User: The target is a bacterial universal stress protein.

Target sequence: MVCYQDTDVAKATLKLSQKYAKEWHVAIDVVSTFKREEPLAIPEVKRMEDEFHVQIKEQFINSDIPYHAHLLVDIYSSGEQLVKFSEGKDYEFIFIGISKRSKVGKLLFGSTAQYIILNAPFPVITVNGLGR

Starting nanobody, numbered sequentially like the target: QVQLVESGGGLVQAGGSLRLSCAASRSVFNIVDMGWYRQAPGKQRELVADITSSGRIKYADSVKGRFTIARDNAKNTAYLQMNSLKPEDTAVYYCNAVIRRDGGENLWGQGTQVTVSS

In silico complex, binder last:
């Protein structure tokens, strides 16, 4: 499972996960979230899902790795939605991107990454695509 | 069970025309987009044309003005009209679709050879 949250880090995370999926002969679930504060019309949610599906397709054009793309739309936080989605699944790993958030060079994890690391029912691999 | 079937490829002389068709099986769920990609020997797969269910169209710059994509949503079929064909259009042409099944997933056809002789 790949948590697709931050565009630059998420692309690096997805690229790394494809390398492992090839070696392990497994598929990738690419999962992103949208926290809604108010109800959304069904056609609007479909449009958001379709845009996400096309965006993820573009990452796999030259890859033989099977994948499924999921956009989760709910009132819960991104971490809560991602952990809940992973429950009852059969994943080898959960991949999540982390980025540097401190202007003094201290590496800080976002609340989504912290929630997943602490609560996910599978091994979590963190990817630092930008902050080394 | 869901498959994409390409047809209409073949050998044509430069300046000629071909029409490719791609049909999805009748048991296919909602199709997000359909399109065509091509791969010449020793090259990476590249976009040719893509069309969404709402009718949004994207062409590669190399085919703009010569190729036209159309979609029949009722038949889950896409068509690629290729006019003014050039030898550099020679490639295997793959149909592609994004479907909503269990999440969004990507489907590829087996490919059809297009050969443009000079």
């Amino acid at each position: 499972m790949v948590c697709y949250q931050d565009t630059d880090v998420a692309k690096a995370t997805l690229k790394l996960s494809q390398k492992y999926a090839k070696e392990w002969h497994v598929a990738i679930d690419v999962v992103s979230t949208f926290k809604r504060e108010e109800p959304l019309a069904i056609p609007e949610v479909k449009r958001m899902e379709d845009e996400f599906h096309v965006q993820i397709k573009e990452q796999f054009i030259n890859s033989d790795i099977p994948y499924h793309a999921h956009l989760l739309v709910d009132i819960y936080s991104s971490g809560e939605q991602l952990v809940k989605f992973s429950e009852g699944k059969d994943y080898e790993f959960i991949f999540i991107g982390i980025s540097k958030r401190s202007k003094v060079g201290k590496l800080l994890f976002g609340s989504t990454a912290q929630y997943i690391i602490l609560n996910a029912p599978f091994p979590v691999i963190t990817v630092n695509g930008l902050g080394r | 069970q869901v498959q994409l079937v390409e047809s209409g490829g073949g050998l044509v002389q430069a300046g000629g025309s071909l029409r490719l068709s791609c049909a999805a099986s009748r048991s296919v769920f909602n199709i997000v987009d359909m399109g065509w990609y091509r791969q010449a020997p020793g090259k990476q797969r590249e976009l040719v044309a893509d069309i969404t269910s709402s009718g949004r169209i994207k062409y590669a710059d190399s085919v703009k003005g010569r190729f036209t994509i159309a979609r029949d949503n009722a038949k889950n079929t896409a068509y690629l009209q290729m006019n003014s064909l050039k030898p550099e259009d020679t490639a295997v042409y793959y149909c592609n679709a994004v479907i909503r099944r269990d999440g969004g997933e990507n489907l590829w056809g087996q490919g059809t050879q297009v050969t443009v002789s000079s």

Model: All structures and binding changes here are computed predictions, not experimental observations.

User: What does p.Arg100Ser + p.Gly104Ala do? In CDR3, Arg100 pairs with target Asp50, rests on His53 and sits near Lys46, while Gly104's backbone hydrogen-bonds to target His53 and Ala69.

Model: Predicted affinity is essentially unchanged, so the parent sequence stays. Ser100 gives up the salt bridge, and Ala104 packs against target His53 while keeping the Ala69 bond. Losses and gains may cancel.

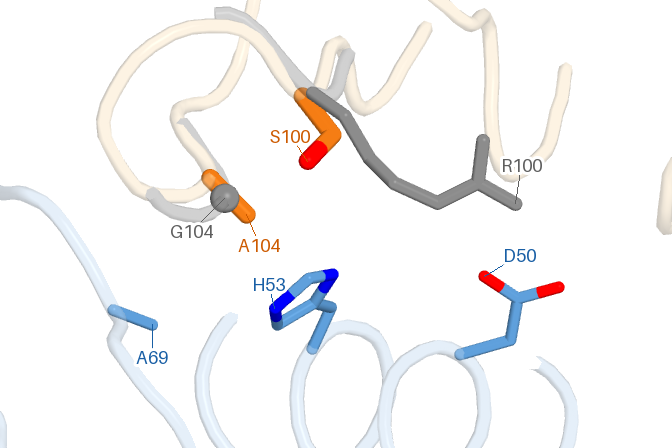
Mutations p.Arg100Ser + p.Gly104Ala near target Asp50, His53 and Ala69, with old side chains gray, new ones orange and target residues blue. Only one of the repeated predictions is pictured each time, with dashes for its possible hydrogen bonds; the text counts only contacts that most of the models share.

User: And p.Lys58Arg? This CDR2 lysine forms a salt bridge with target Glu58.

Model: It is predicted to boost binding and enters the parent sequence. Arginine keeps the bridge but approaches target Lys57, which loses its hydrogen bond to binder Asn96. Binder Val98 gains packing on target His53, though these contacts don't clearly explain the improvement.

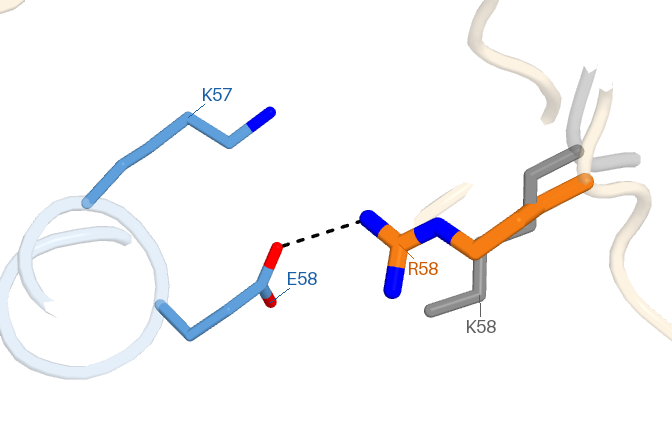
Mutation p.Lys58Arg with target Lys57 and Glu58.

User: What about p.Gly104Leu, where glycine binds target His53 and Ala69 through its backbone?

Model: Predicted affinity decreases sharply, and the mutation is dropped. No reliable bound structure emerges; perhaps branched leucine fits this surface poorly.

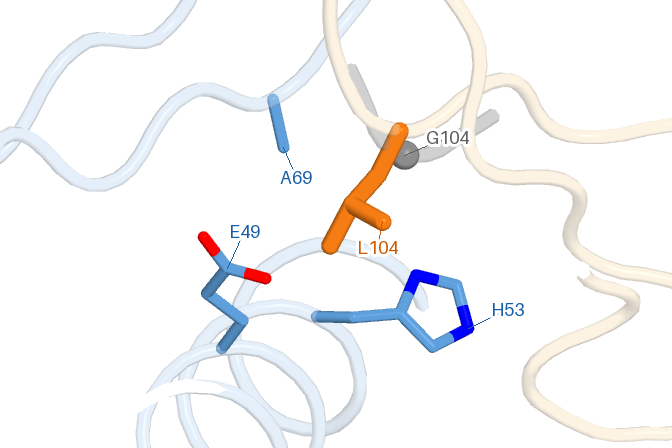
Mutation p.Gly104Leu with target Glu49, His53 and Ala69.

User: Next is p.Arg100Lys + p.Asp102Asn. Arg100 pairs with target Asp50, and CDR3's Asp102 grazes target His68 and His70.

Model: This variant is expected to be a stronger binder, and both mutations are kept. Lys100 bridges to target Glu49 as well as Asp50 and packs on His53, while Asn102's backbone bonds to target His68. Better charge pairing may help, but this round cannot separate the mutations.

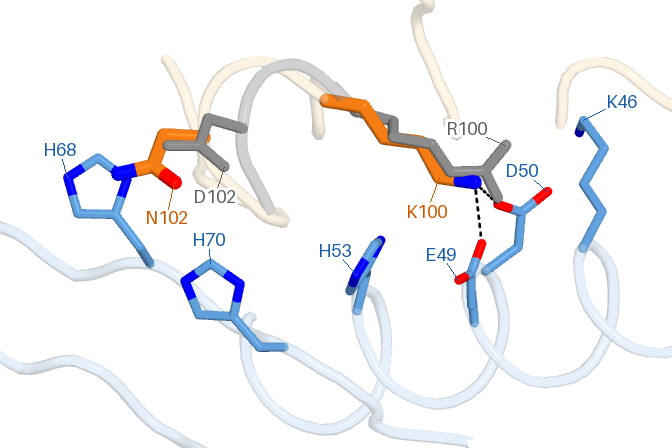
Mutations p.Arg100Lys + p.Asp102Asn with target Lys46, Glu49, Asp50, His53, His68 and His70.

User: How does p.Gly104Trp fare? The glycine now has just its backbone bond to target Ala69.

Model: Predicted affinity increases, so Trp104 joins the parent sequence. It keeps that bond and lies against target Glu49, Phe52, His53, Ala69, His70 and Leu71. The broad, flat ring probably buries enough surface between helix and strand to outweigh the lost salt bridges from binder Asp33 to target Lys57 and binder Lys100 to target Asp50.

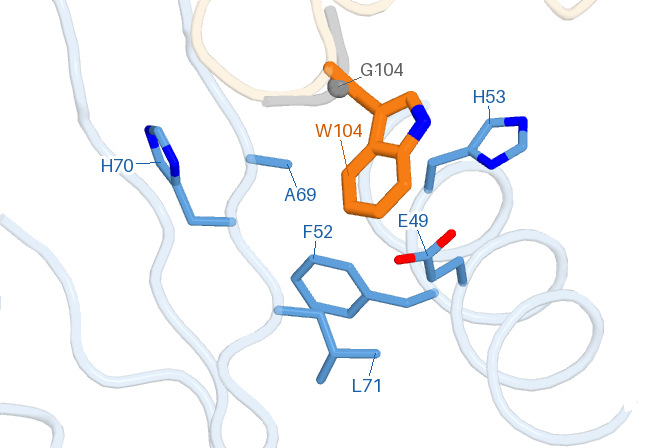
Mutation p.Gly104Trp with target Glu49, Phe52, His53, Ala69, His70 and Leu71.

User: What happens with p.Asn106Asp? This CDR3 asparagine touches target Lys57 and Tyr67, hydrogen-bonding to the latter.

Model: It is predicted to diminish binding severely and is discarded. The model finds no convincing complex. Aspartate cannot donate a side-chain hydrogen bond, and its charge may be costly to bury even near a lysine.

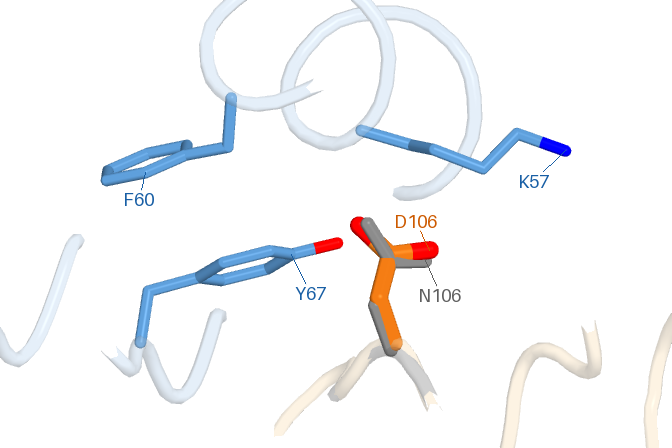
Mutation p.Asn106Asp, overlaid on the parent's pose, with target Lys57, Phe60 and Tyr67.

User: And p.Phe29Ser + p.Asn106Gln? CDR1's Phe29 has no lasting target contact, while Asn106 sits against target Lys57 and Tyr67.

Model: The pair is predicted to boost binding and is carried forward. Gln106 still packs on target Tyr67 and now hydrogen-bonds to the backbone of target Phe60, plausibly through its longer reach. Ser29 makes no steady contact, but an indirect contribution remains possible.

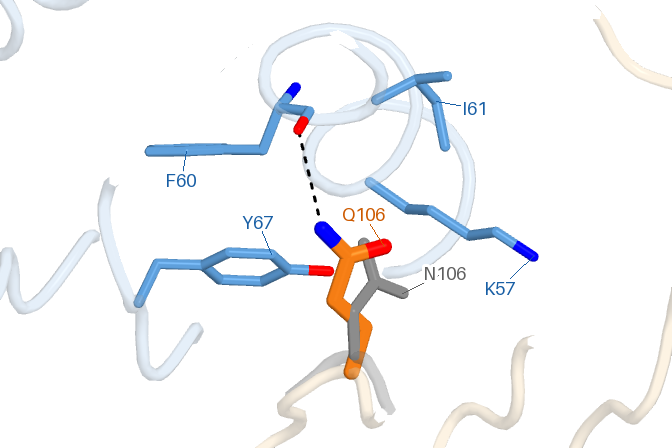
Mutation p.Asn106Gln with target Lys57, Phe60, Ile61 and Tyr67.

User: What about going back with p.Arg58Lys? The arginine pairs with target Glu58 and lies near Lys57.

Model: Predicted affinity holds about level, and the parent sequence retains arginine. Lysine makes no persistent contact, suggesting that this salt bridge matters little in the current design.

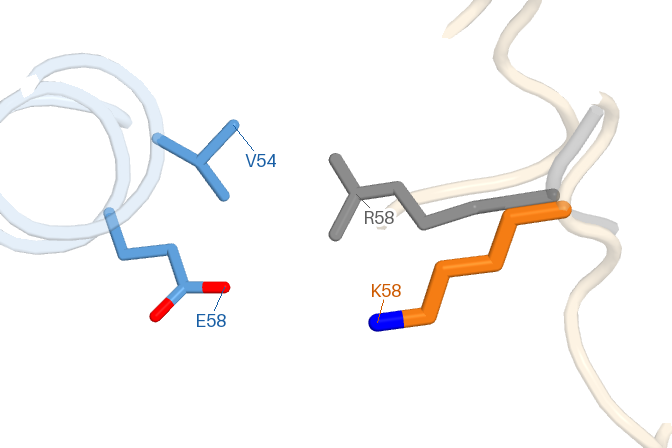
Mutation p.Arg58Lys with target Val54 and Glu58.

User: What does p.Trp104Ala do? The ring covers target Glu49, Phe52, His53, Ala69 and Leu71.

Model: A weaker binder is expected, so tryptophan stays. Alanine preserves the backbone bond to target Ala69 but packs only on His53. Binder Asp33 regains its bridge to target Lys57, apparently too little to replace the ring's packing.

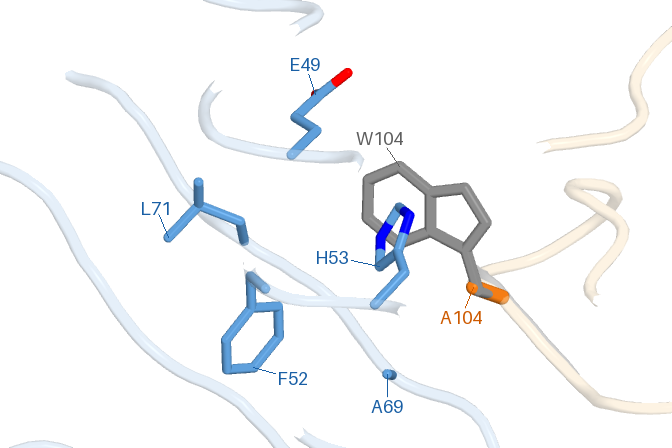
Mutation p.Trp104Ala with target Glu49, Phe52, His53, Ala69 and Leu71.

User: How about p.Lys100Arg + p.Gly103Ser? Lys100 pairs with target Glu49, and CDR3's Gly103 brushes target Ala69 and His70.

Model: Predicted affinity decreases steeply, and neither is kept. The nanobody shifts on the target: Arg100 pairs with target Asp50 instead, near positively charged Lys46, and Ser103 has no stable contact. Binder Asp50 also loses its bridge to target Lys57. Either mutation could drive the shift.

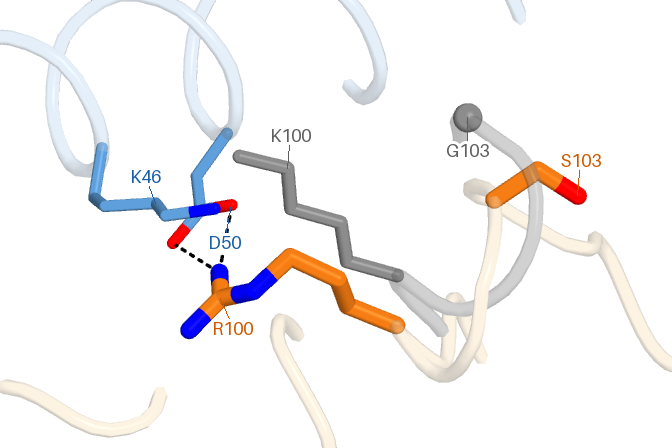
Mutations p.Lys100Arg + p.Gly103Ser, with the old binder overlaid on the new pose, near target Lys46 and Asp50.

User: And p.Trp104Arg, replacing the ring that rests on target Phe52, His53, Leu71 and their neighbors?

Model: This is expected to be a much weaker binder and is set aside. No dependable pose is found. Despite nearby target acids, a flexible, charged side chain probably suits this largely nonpolar patch poorly.

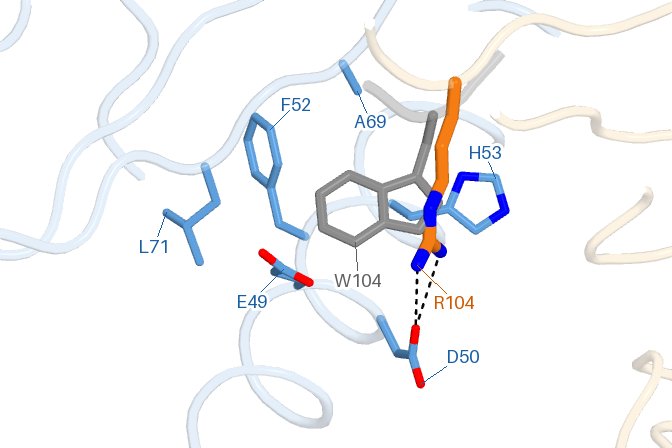
Mutation p.Trp104Arg with target Glu49, Asp50, Phe52, His53, Ala69 and Leu71.

User: What of p.Asp50Asn + p.Gly103Ala? The binder's CDR2 Asp50 bridges to target Lys57, and Gly103 skims target Ala69 and His70.

Model: Together they are predicted to diminish binding greatly, so the parent sequence stands. Asn50 offers target Lys57 only a hydrogen bond. Ala103 packs on target His68 and His70, while the bonds from binder Glu105 to target His68 and binder Gln106 to target Phe60 disappear. The lost charge, a distorted loop or both could be responsible.

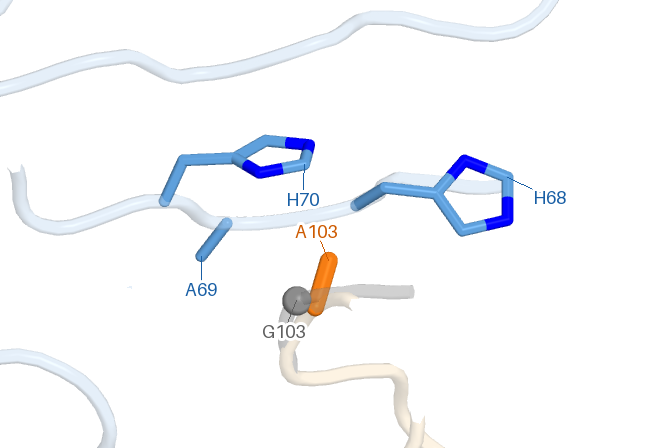
Mutation p.Gly103Ala with target His68, Ala69 and His70.

User: What about p.Asn102Asp? The asparagine now only lightly contacts target His68 and His70.

Model: Predicted affinity hardly moves, and Asn102 remains. Aspartate packs on target His70. This tolerance hints that Lys100 mattered more in their shared round, although the surrounding sequence has since changed.

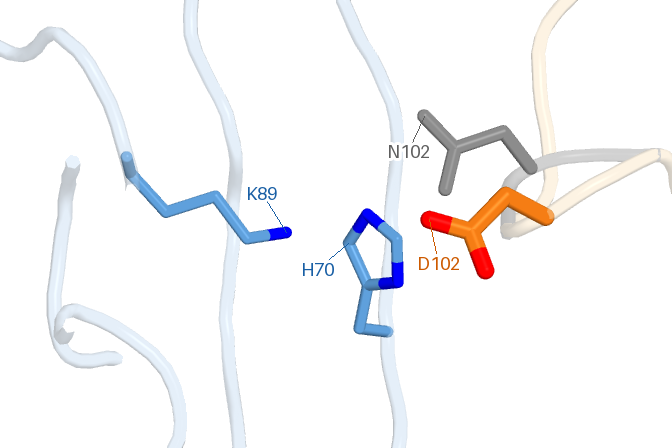
Mutation p.Asn102Asp with target His70 and Lys89.

User: And p.Asp33Thr + p.Gln106Val? CDR1's Asp33 grazes target His53, Val54 and Lys57, while Gln106 bonds to target Phe60's backbone and rests on Tyr67.

Model: A far weaker binder is expected, and both are dropped. No credible complex is modelled. Valine cannot make glutamine's hydrogen bond, and threonine removes a negative charge near target Lys57, but their separate effects are unknown.

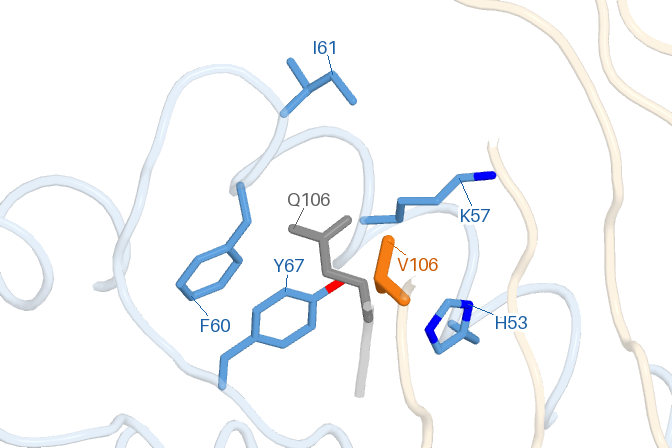
Mutation p.Gln106Val with target His53, Lys57, Phe60, Ile61 and Tyr67.

User: What does p.Arg58Asp + p.Trp104Ile do? Arg58 pairs with target Glu58, and Trp104 spans the patch around target Phe52 and Leu71.

Model: Predicted affinity decreases drastically, leaving the parent sequence in place. The binding pose is unresolved. Aspartate may repel target Glu58, and isoleucine may fit poorly, as leucine seemed to; either could account for the loss.

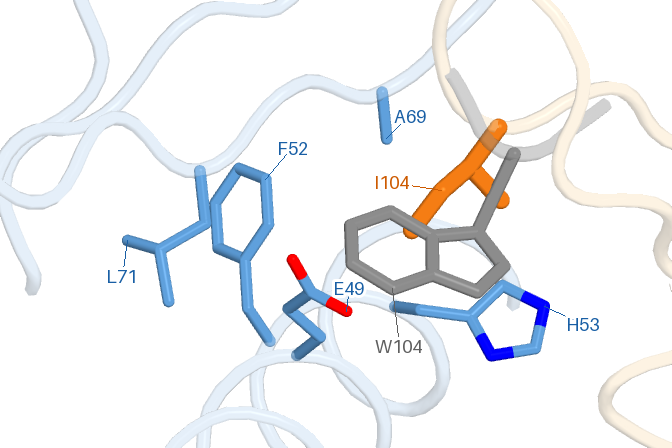
Mutation p.Trp104Ile with target Glu49, Phe52, His53, Ala69 and Leu71.

User: Which design is best overall?

Model: The one carrying p.Phe29Ser + p.Lys58Arg + p.Arg100Lys + p.Asp102Asn + p.Gly104Trp + p.Asn106Gln. It has a confidently modelled interface and is expected to be a much stronger binder than the starting nanobody.

Final sequence: QVQLVESGGGLVQAGGSLRLSCAASRSVSNIVDMGWYRQAPGKQRELVADITSSGRIRYADSVKGRFTIARDNAKNTAYLQMNSLKPEDTAVYYCNAVIKRNGWEQLWGQGTQVTVSS

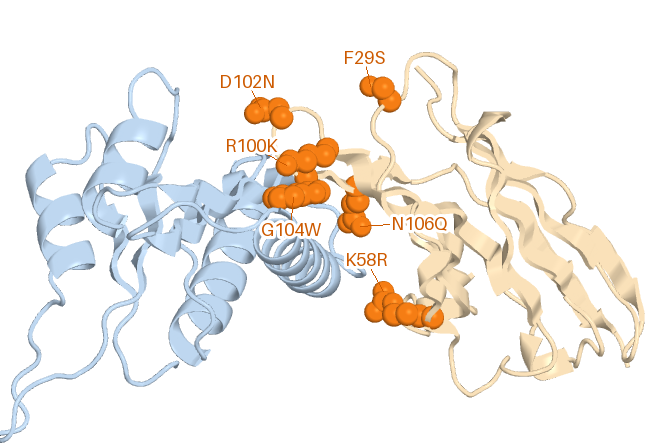
The final complex, with the target pale blue, the binder pale orange and side chains that differ from the start as orange spheres.

User: What does this target want from a binder?

Model: The predictions favor tryptophan at binder position 104, covering target Phe52, His53 and Leu71 while its backbone bonds to Ala69. They also favor a neutral amide at 106, with glutamine reaching target Phe60's backbone, and lysine at 100 facing target Glu49. Binder Asp50 pairs with target Lys57, while position 58 accepts arginine or lysine and 102 accepts asparagine or aspartate. Framework Tyr37 and Trp108 pack on target Ile61, though neither is varied here.

The predictions disfavor leucine, arginine and, less strongly, alanine in place of Trp104, as well as aspartate at 106. Replacing binder Gly103 or Asp50, or introducing Thr33, Asp58, Ile104 or Val106, also looks risky, but that evidence comes only from paired mutations.